The target is a DUF86 domain-containing protein from Actinomycetes.

Target sequence: MSRSDQDRFADIRAAIHRCFDYRNHLDSSELGAMAYDAVLRNLAVIGEAVRALPREVKDAHPETPWASIAGLRNVVIHEYFRVDPEAIRDIVDNDLARLDEALTERPSSEP

Starting minibinder sequence: HKLSQKEKKELIAKLARETYGTLLIIAALYGIPLEKADEAYEKLMKIIEENEPEEIAEKFKEVLEEAPEEFKRALKRLIRNVKEVVKQ

Predicted structure:
Amino acid sequence: MSRSDQDRFADIRAAIHRCFDYRNHLDSSELGAMAYDAVLRNLAVIGEAVRALPREVKDAHPETPWASIAGLRNVVIHEYFRVDPEAIRDIVDNDLARLDEALTERPSSEP
Amino acid sequence: HKLSQKEKKELIAKLARETYGTLLIIAALYGIPLEKADEAYEKLMKIIEENEPEEIAEKFKEVLEEAPEEFKRALKRLIRNVKEVVKQ
């Protein structure tokens, strides 16, 4: 995997981990609105990073729906301010955590 | 003041619209066609239009039963929130 590929993969993982950090503040009266915005923006970052990911890296994780995840930016932009705040925590805790686990498993050499 | 039947439907419609956005994100993360989220939302809105607020949560269970497994947590939360609106 080239240095550029490693950078793009790291961008995806970093955006996921930022969502984990930010969701801790969703119930804060002071920080909740900022945390909501931050999670949604990082979902869009995940989508953009996936679009930049080389096919070789995607082929190492064939169960991950890369084409669908790449559409996250468009979904987030169109649905911004309309997504249920309580649902955002649930998505991060369950659905995004599942993606993160899939991405931490060793590629291809351990299929 | 208690909410009117019209106000209850407006709040329920807002909840359904927020659930639709949630379903689109879930669909993207799991590789479910976005059409599945569209279909669920269309059914929710038709039920809202055609029924009194007190009937909506039970009718929404039909959408829940037919939905992809990945949508069910969001739809269950919608149903619970609708029940709370009806109590007001």

All structures and outcomes here are computed, so statements about binding are predictions with no affinity measurement behind them.

The first candidate makes two edits in the binder's first helix, I to F at position 25 and I to Y at position 26. The modelled interface deteriorates sharply. In the parent sequence, I25 rests against target L43 and I91, and I26 also leans on I91. With the aromatic rings in place, the model cannot settle on a binding arrangement, so there are no reliable new contacts to read. The rings may be too bulky for this hydrophobic patch, though either edit could be responsible. Neither is kept.

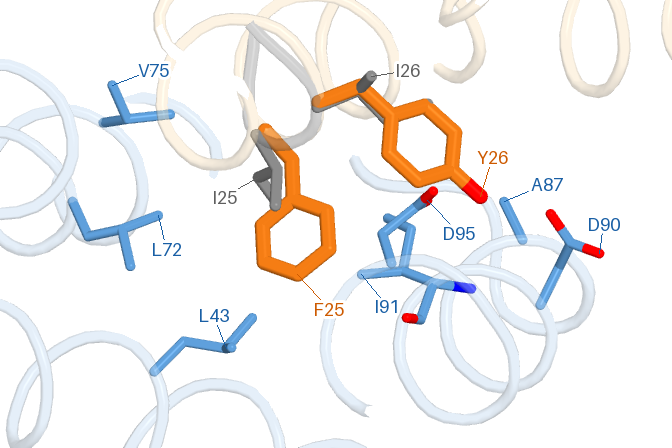
I to F at 25 and I to Y at 26 are laid onto the parent's pose near target L43 and I91, with old side chains gray, new ones orange and target residues blue. Dashes in these pictures mark polar contacts in a single prediction; the text counts only contacts that most of the models share.

The next candidate changes A to T at position 28 and G to W at position 31. It is far inferior by the score. The parent's A28 sits against target L72, with backbone hydrogen bonds to S68 and I69, while G31, in the loop after the helix, grazes target P65 and S68. The candidate has no dependable placement. Threonine branches close to the backbone and could disturb those hydrogen bonds, and tryptophan needs much more room than glycine. Both edits are dropped.

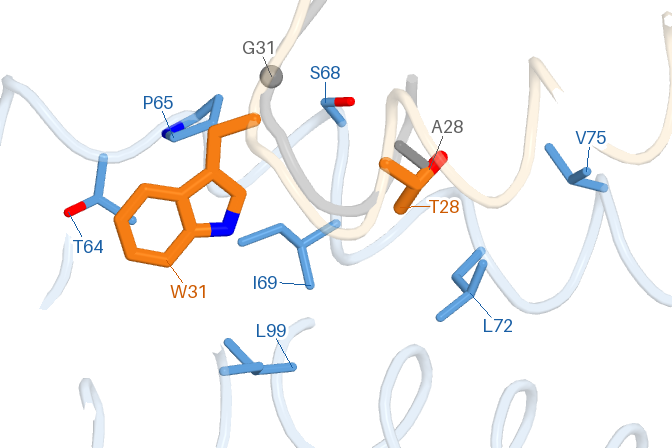
A to T at 28 and G to W at 31 are shown with target P65, S68, I69 and L72.

In the binder's fourth helix, a candidate changes R to T at position 73 and R to A at position 77. Computed binding is essentially unchanged. R73 forms salt bridges with target D90 and D95 and lies against N94, and R77 touches target E86. Neither shorter replacement holds a lasting contact, and binder I26 also loses target I91. The contacts do not explain why these losses cost so little, although exposed salt bridges often contribute modestly because water competes for the charges. The parent sequence stays.

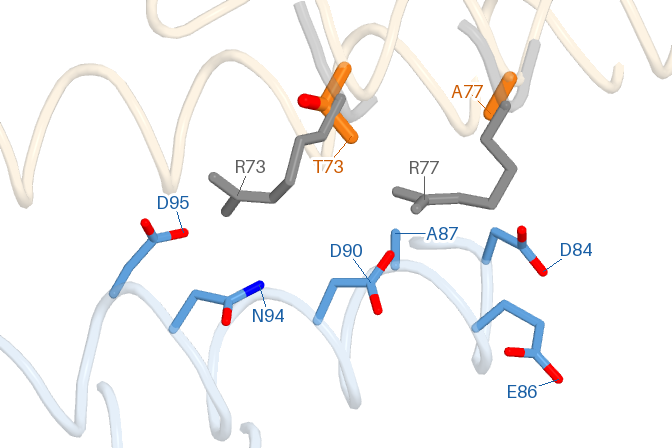
R to T at 73 and R to A at 77 are shown with target E86, D90, N94 and D95.

Changing T to V at position 22 and A to L at position 28 gives a candidate about level with the parent by the score. V22 keeps target I91 and trades A87 for V83. L28 spreads across target S68, G71, L72 and V75 and retains its backbone hydrogen bond to S68. However, its bond to target I69 disappears, as does the one from binder A27 to S68. Added packing may be offsetting lost hydrogen bonds. The edits are not adopted, but they show that position 28 can hold more than alanine.

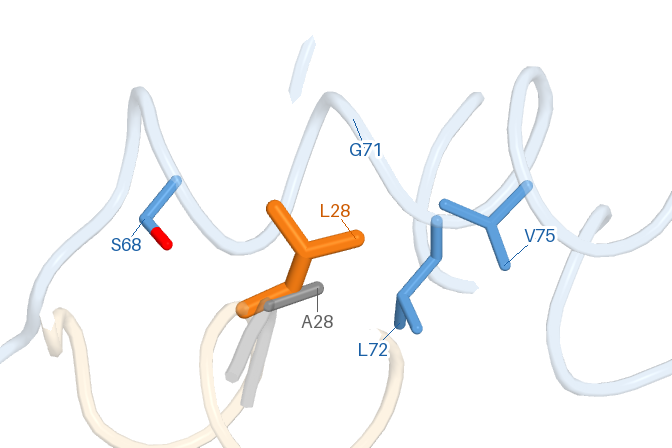
A to L at 28 is shown with target S68, G71, L72 and V75.

Another candidate pairs L to N at position 29 with R to H at position 73. The pair is predicted to destabilize the complex severely. L29 lightly contacts a mostly hydrophobic patch that includes target I69, L72, I91, L96 and L99, and R73 reaches the target's aspartates. No convincing complex emerges after the edits. Since losing R73 was tolerated earlier, suspicion falls on asparagine, whose amide would find few partners among those hydrocarbon side chains. That remains an inference, and both edits are discarded.

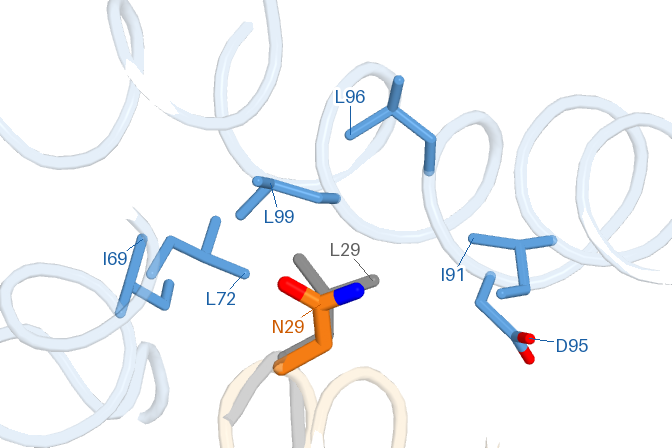
L to N at 29 is laid onto the parent's pose near target I69, L72, I91, L96 and L99.

With Y to K at position 30 and G to M at position 31, computed binding goes down steeply. The parent's Y30 hydrogen-bonds to target D95 and lies against D95 and R98. The candidate's position on the target is uncertain. Lysine could in principle pair with the aspartate, but it lacks the flat ring and brings positive charge near target R98. Methionine also replaces the loop glycine, so the causes cannot be separated. The parent sequence is retained.

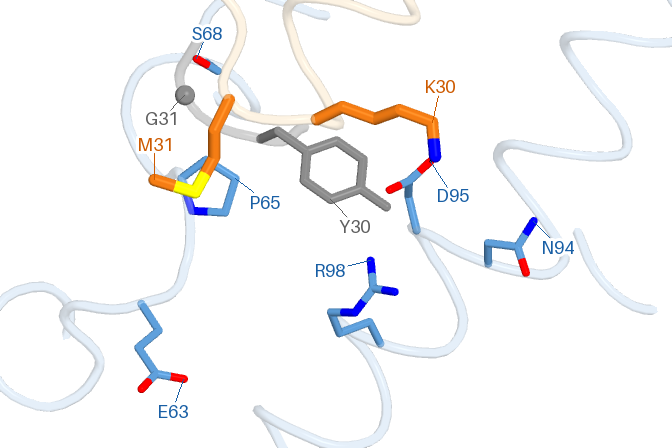
Y to K at 30 and G to M at 31 are shown with target P65, S68, D95 and R98.

Earlier in the first helix, a candidate changes R to H at position 17 and E to A at position 18. The modelled interface holds roughly steady. R17 has a salt bridge with target E79 but sits near the like charge of target R82. H17 gives up both and hydrogen-bonds to R82 instead. A18 removes the repulsion between E18 and target D84, yet only brushes R82 and V83. Gains and losses plausibly cancel, and neither edit goes forward.

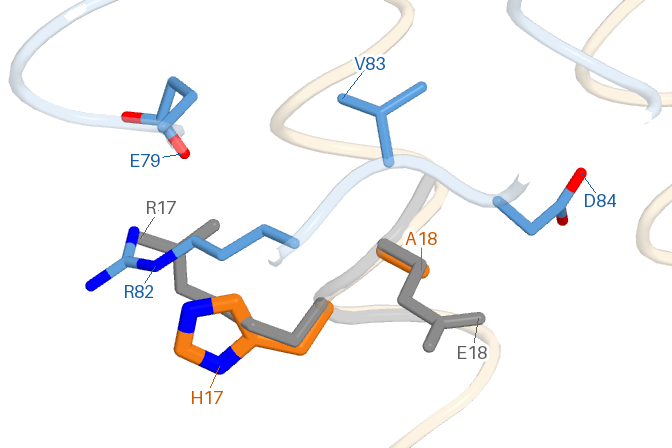
R to H at 17 and E to A at 18 are shown with target E79, R82, V83 and D84.

The following candidate carries E to D at position 18 and L to F at position 29. It is inferior by the score. D18 still touches target R82, and F29 presses on target L43, L72, I91, D95, L96 and L99, much more closely engaged than the leucine. Binder Y20 gains target F81 and binder R80 gains a salt bridge with target E86, while binder I26 loses target I91. These contacts alone do not explain the decline. The ring may force a less comfortable fit, but D18 could also contribute. Both edits are set aside.

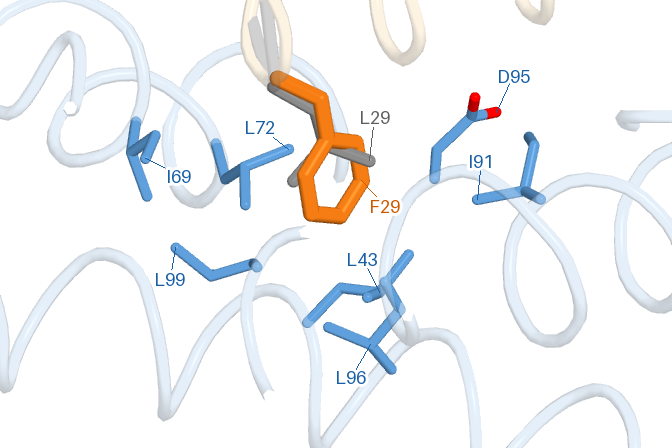
L to F at 29 is shown with target L43, L72, I91, D95, L96 and L99.

A candidate with E to P at position 18 and R to Q at position 77 leaves computed binding about where it was. P18 rests on target V83 in place of R82, and Q77 only skims target E86. Binder L29 meanwhile settles against target L72 and L96. Proline usually disrupts a helix, so its tolerance suggests that position 18 is undemanding in the model. The parent sequence again stays.

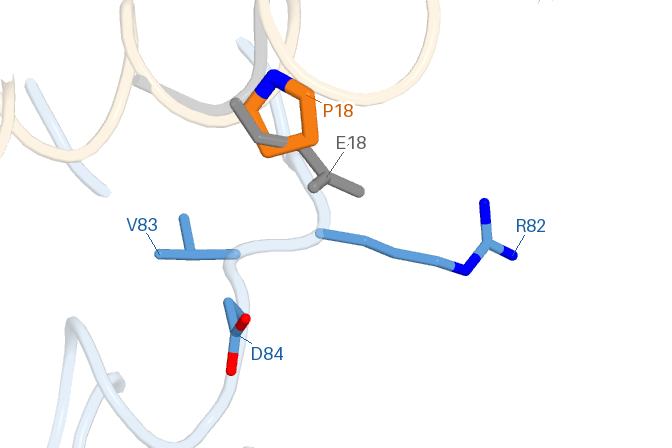
E to P at 18 is shown with target R82, V83 and D84.

Next come G to S at position 31 and L to D at position 34. The modelled interface deteriorates greatly. In the parent, G31 is just within reach of target P65 and S68, and L34, in the second helix, is just within reach of target V75. The candidate yields no trustworthy arrangement. Even serine accompanies a large loss, which hints that position 31 needs glycine's backbone freedom to turn out of the helix. Aspartate at 34 could also harm the binder's own packing. Neither edit is retained.

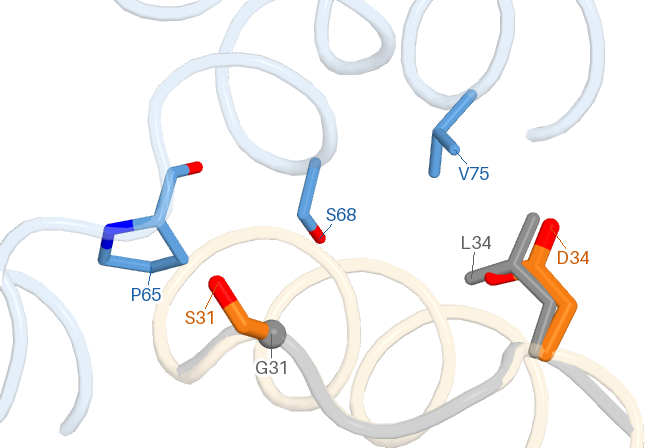
G to S at 31 and L to D at 34 are laid onto the parent's pose near target P65, S68 and V75.

Changing R to F at position 17 and A to E at position 28 is predicted to destabilize the complex strongly. The parent has R17 paired with target E79 and A28 tucked against target L72, whereas the candidate cannot be placed with confidence. Size alone is an unlikely problem at 28, since leucine fitted. Burying a negative charge beside L72 is a more plausible cost, although F17 may share the blame. The edits are dropped.

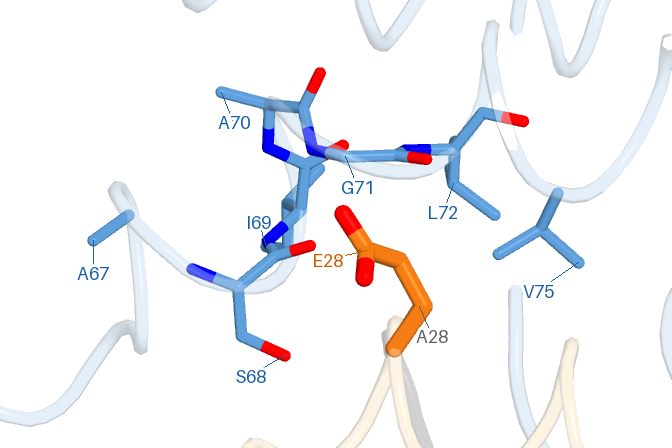
A to E at 28 is laid onto the parent's pose near target S68, I69 and L72.

A further candidate changes A to K at position 27 and A to N at position 28. Computed binding goes up. K27 keeps the backbone hydrogen bond to target S68. N28 preserves alanine's bonds to target S68 and I69 and its contact with L72, and adds a hydrogen bond to the backbone of S68. Binder I25 also gains target V76, and binder L29 gains target L96. A small, neutral amide seems to suit this spot because it can bond to the target without displacing the helix, though its effect is not separated from that of K27. Both edits enter the parent sequence.

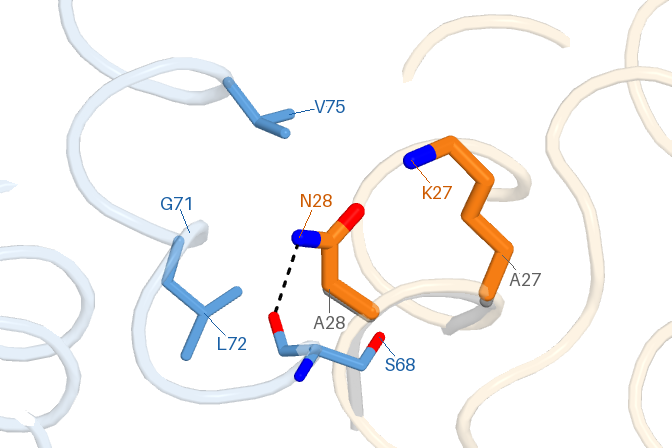
A to K at 27 and A to N at 28 are shown with target S68, G71, L72 and V75.

On this new parent, a candidate changes L to V at position 24 and I to Y at position 25. It is markedly inferior by the score. L24 makes only glancing contact with target V75 and F81, while I25 nestles among target L43, V76, F81 and I91. The model finds no secure fit for the candidate. Tyrosine probably crowds that pocket, although valine's lower helix propensity may also matter. Neither edit is kept.

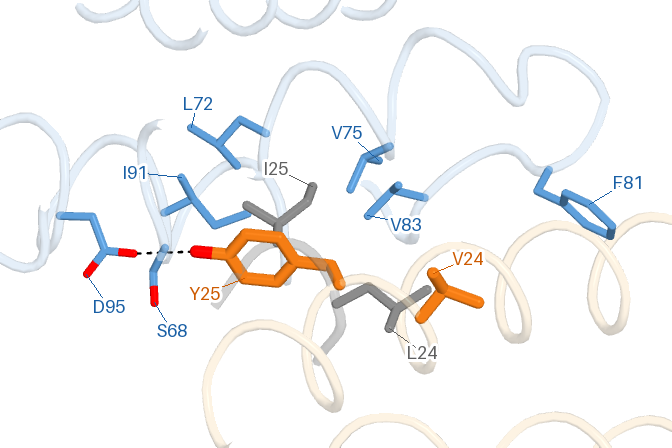
L to V at 24 and I to Y at 25 are shown with target L72, V75, F81 and I91.

With I to K at position 25 and G to H at position 31, the modelled interface deteriorates badly. The parent's hydrophobic packing at 25 and light touch on target P65 and S68 at 31 give way to an unresolved placement. Lysine would put a charge in an oily pocket, and histidine removes the loop glycine. Either could be enough, and the parent sequence stands.

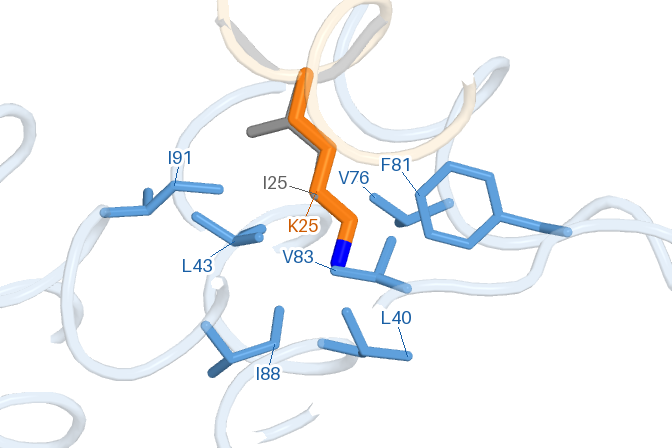
I to K at 25 is laid onto the parent's pose near target L43, V76, F81 and I91.

Another candidate combines I to F at position 25 with R to A at position 73. Computed binding goes down a long way. In the parent, I25 fills its pocket while R73 touches target N94 and pairs with target D95. The candidate has no reliable binding geometry. Phenylalanine at 25 has now fared poorly with different partner edits, whereas losing R73 was once tolerated, so the ring is the likelier cause. Both edits are left behind.

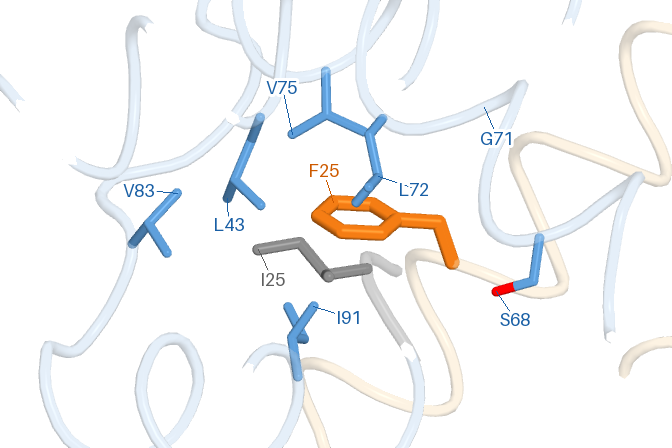
I to F at 25 is shown with target L43, L72, V83 and I91.

The next candidate changes G to N at position 21 and N to K at position 81. These edits are predicted to stabilize the complex. G21 hardly reaches the target loop of F81, R82 and V83, but N21 lies against target F81 and hydrogen-bonds to the backbone of R82. In the fourth helix, binder N81 has no persistent contact, whereas K81 forms salt bridges with target D84 and E86. Binder T22 loses target I91. Each edit plausibly helps by supplying a partner for a nearby polar group, though their shares are unknown. Both are carried forward.

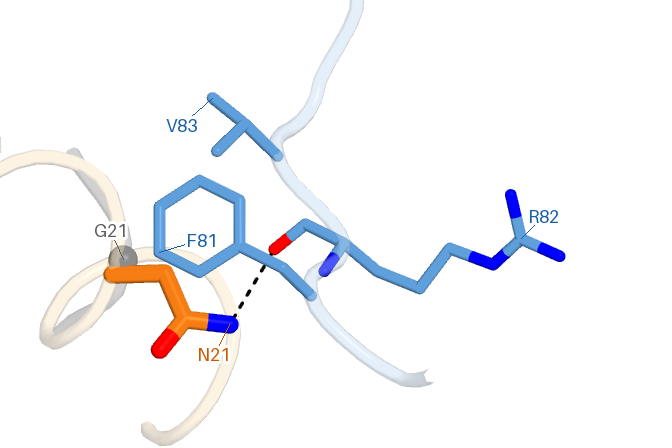
G to N at 21 is shown with target F81, R82 and V83.

This candidate is the best overall. It carries N21, K27, N28 and K81, is far superior to the starting design by the score, and has a confidently predicted interface.

Final sequence: HKLSQKEKKELIAKLARETYNTLLIIKNLYGIPLEKADEAYEKLMKIIEENEPEEIAEKFKEVLEEAPEEFKRALKRLIRKVKEVVKQ

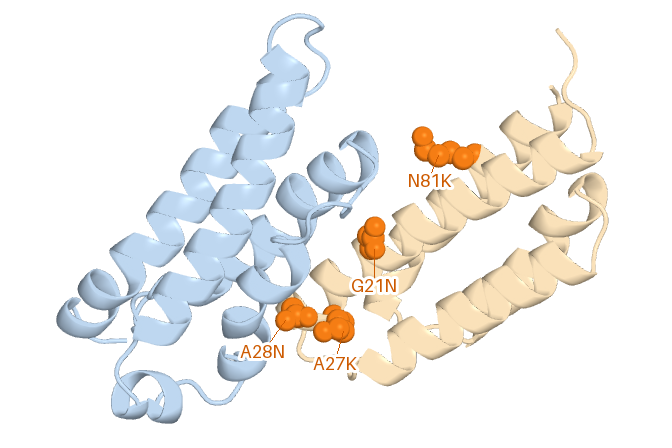
The whole final complex is shown with the target pale blue, the binder pale orange and the side chains that differ from the start as orange spheres.

For this target, the predictions favor a helix with aliphatic side chains at its center: I25 among target L43, V76, F81 and I91, I26 on target I91, and L29 on target L96. Around these, they favor neutral hydrogen-bonding groups, with N21 at the backbone of target R82, N28 at target S68, and Y30 against target D95 and R98. The binder's backbone at 27 and 28 should stay close to target S68 and I69, and position 31 is best left as glycine.

The predictions also favor positive side chains on the fourth helix, where binder R73, R77, R80 and K81 face target D84, E86, D90 and D95, although 73 and 77 proved replaceable in some candidates, as did 17 and 18. They disfavor aromatic or charged residues at 25, an acid at 28, and a polar or aromatic residue at 29. Because every edit was tested alongside another, these preferences are inferences, best supported at 25 and 31, where every replacement tried came with a large predicted loss.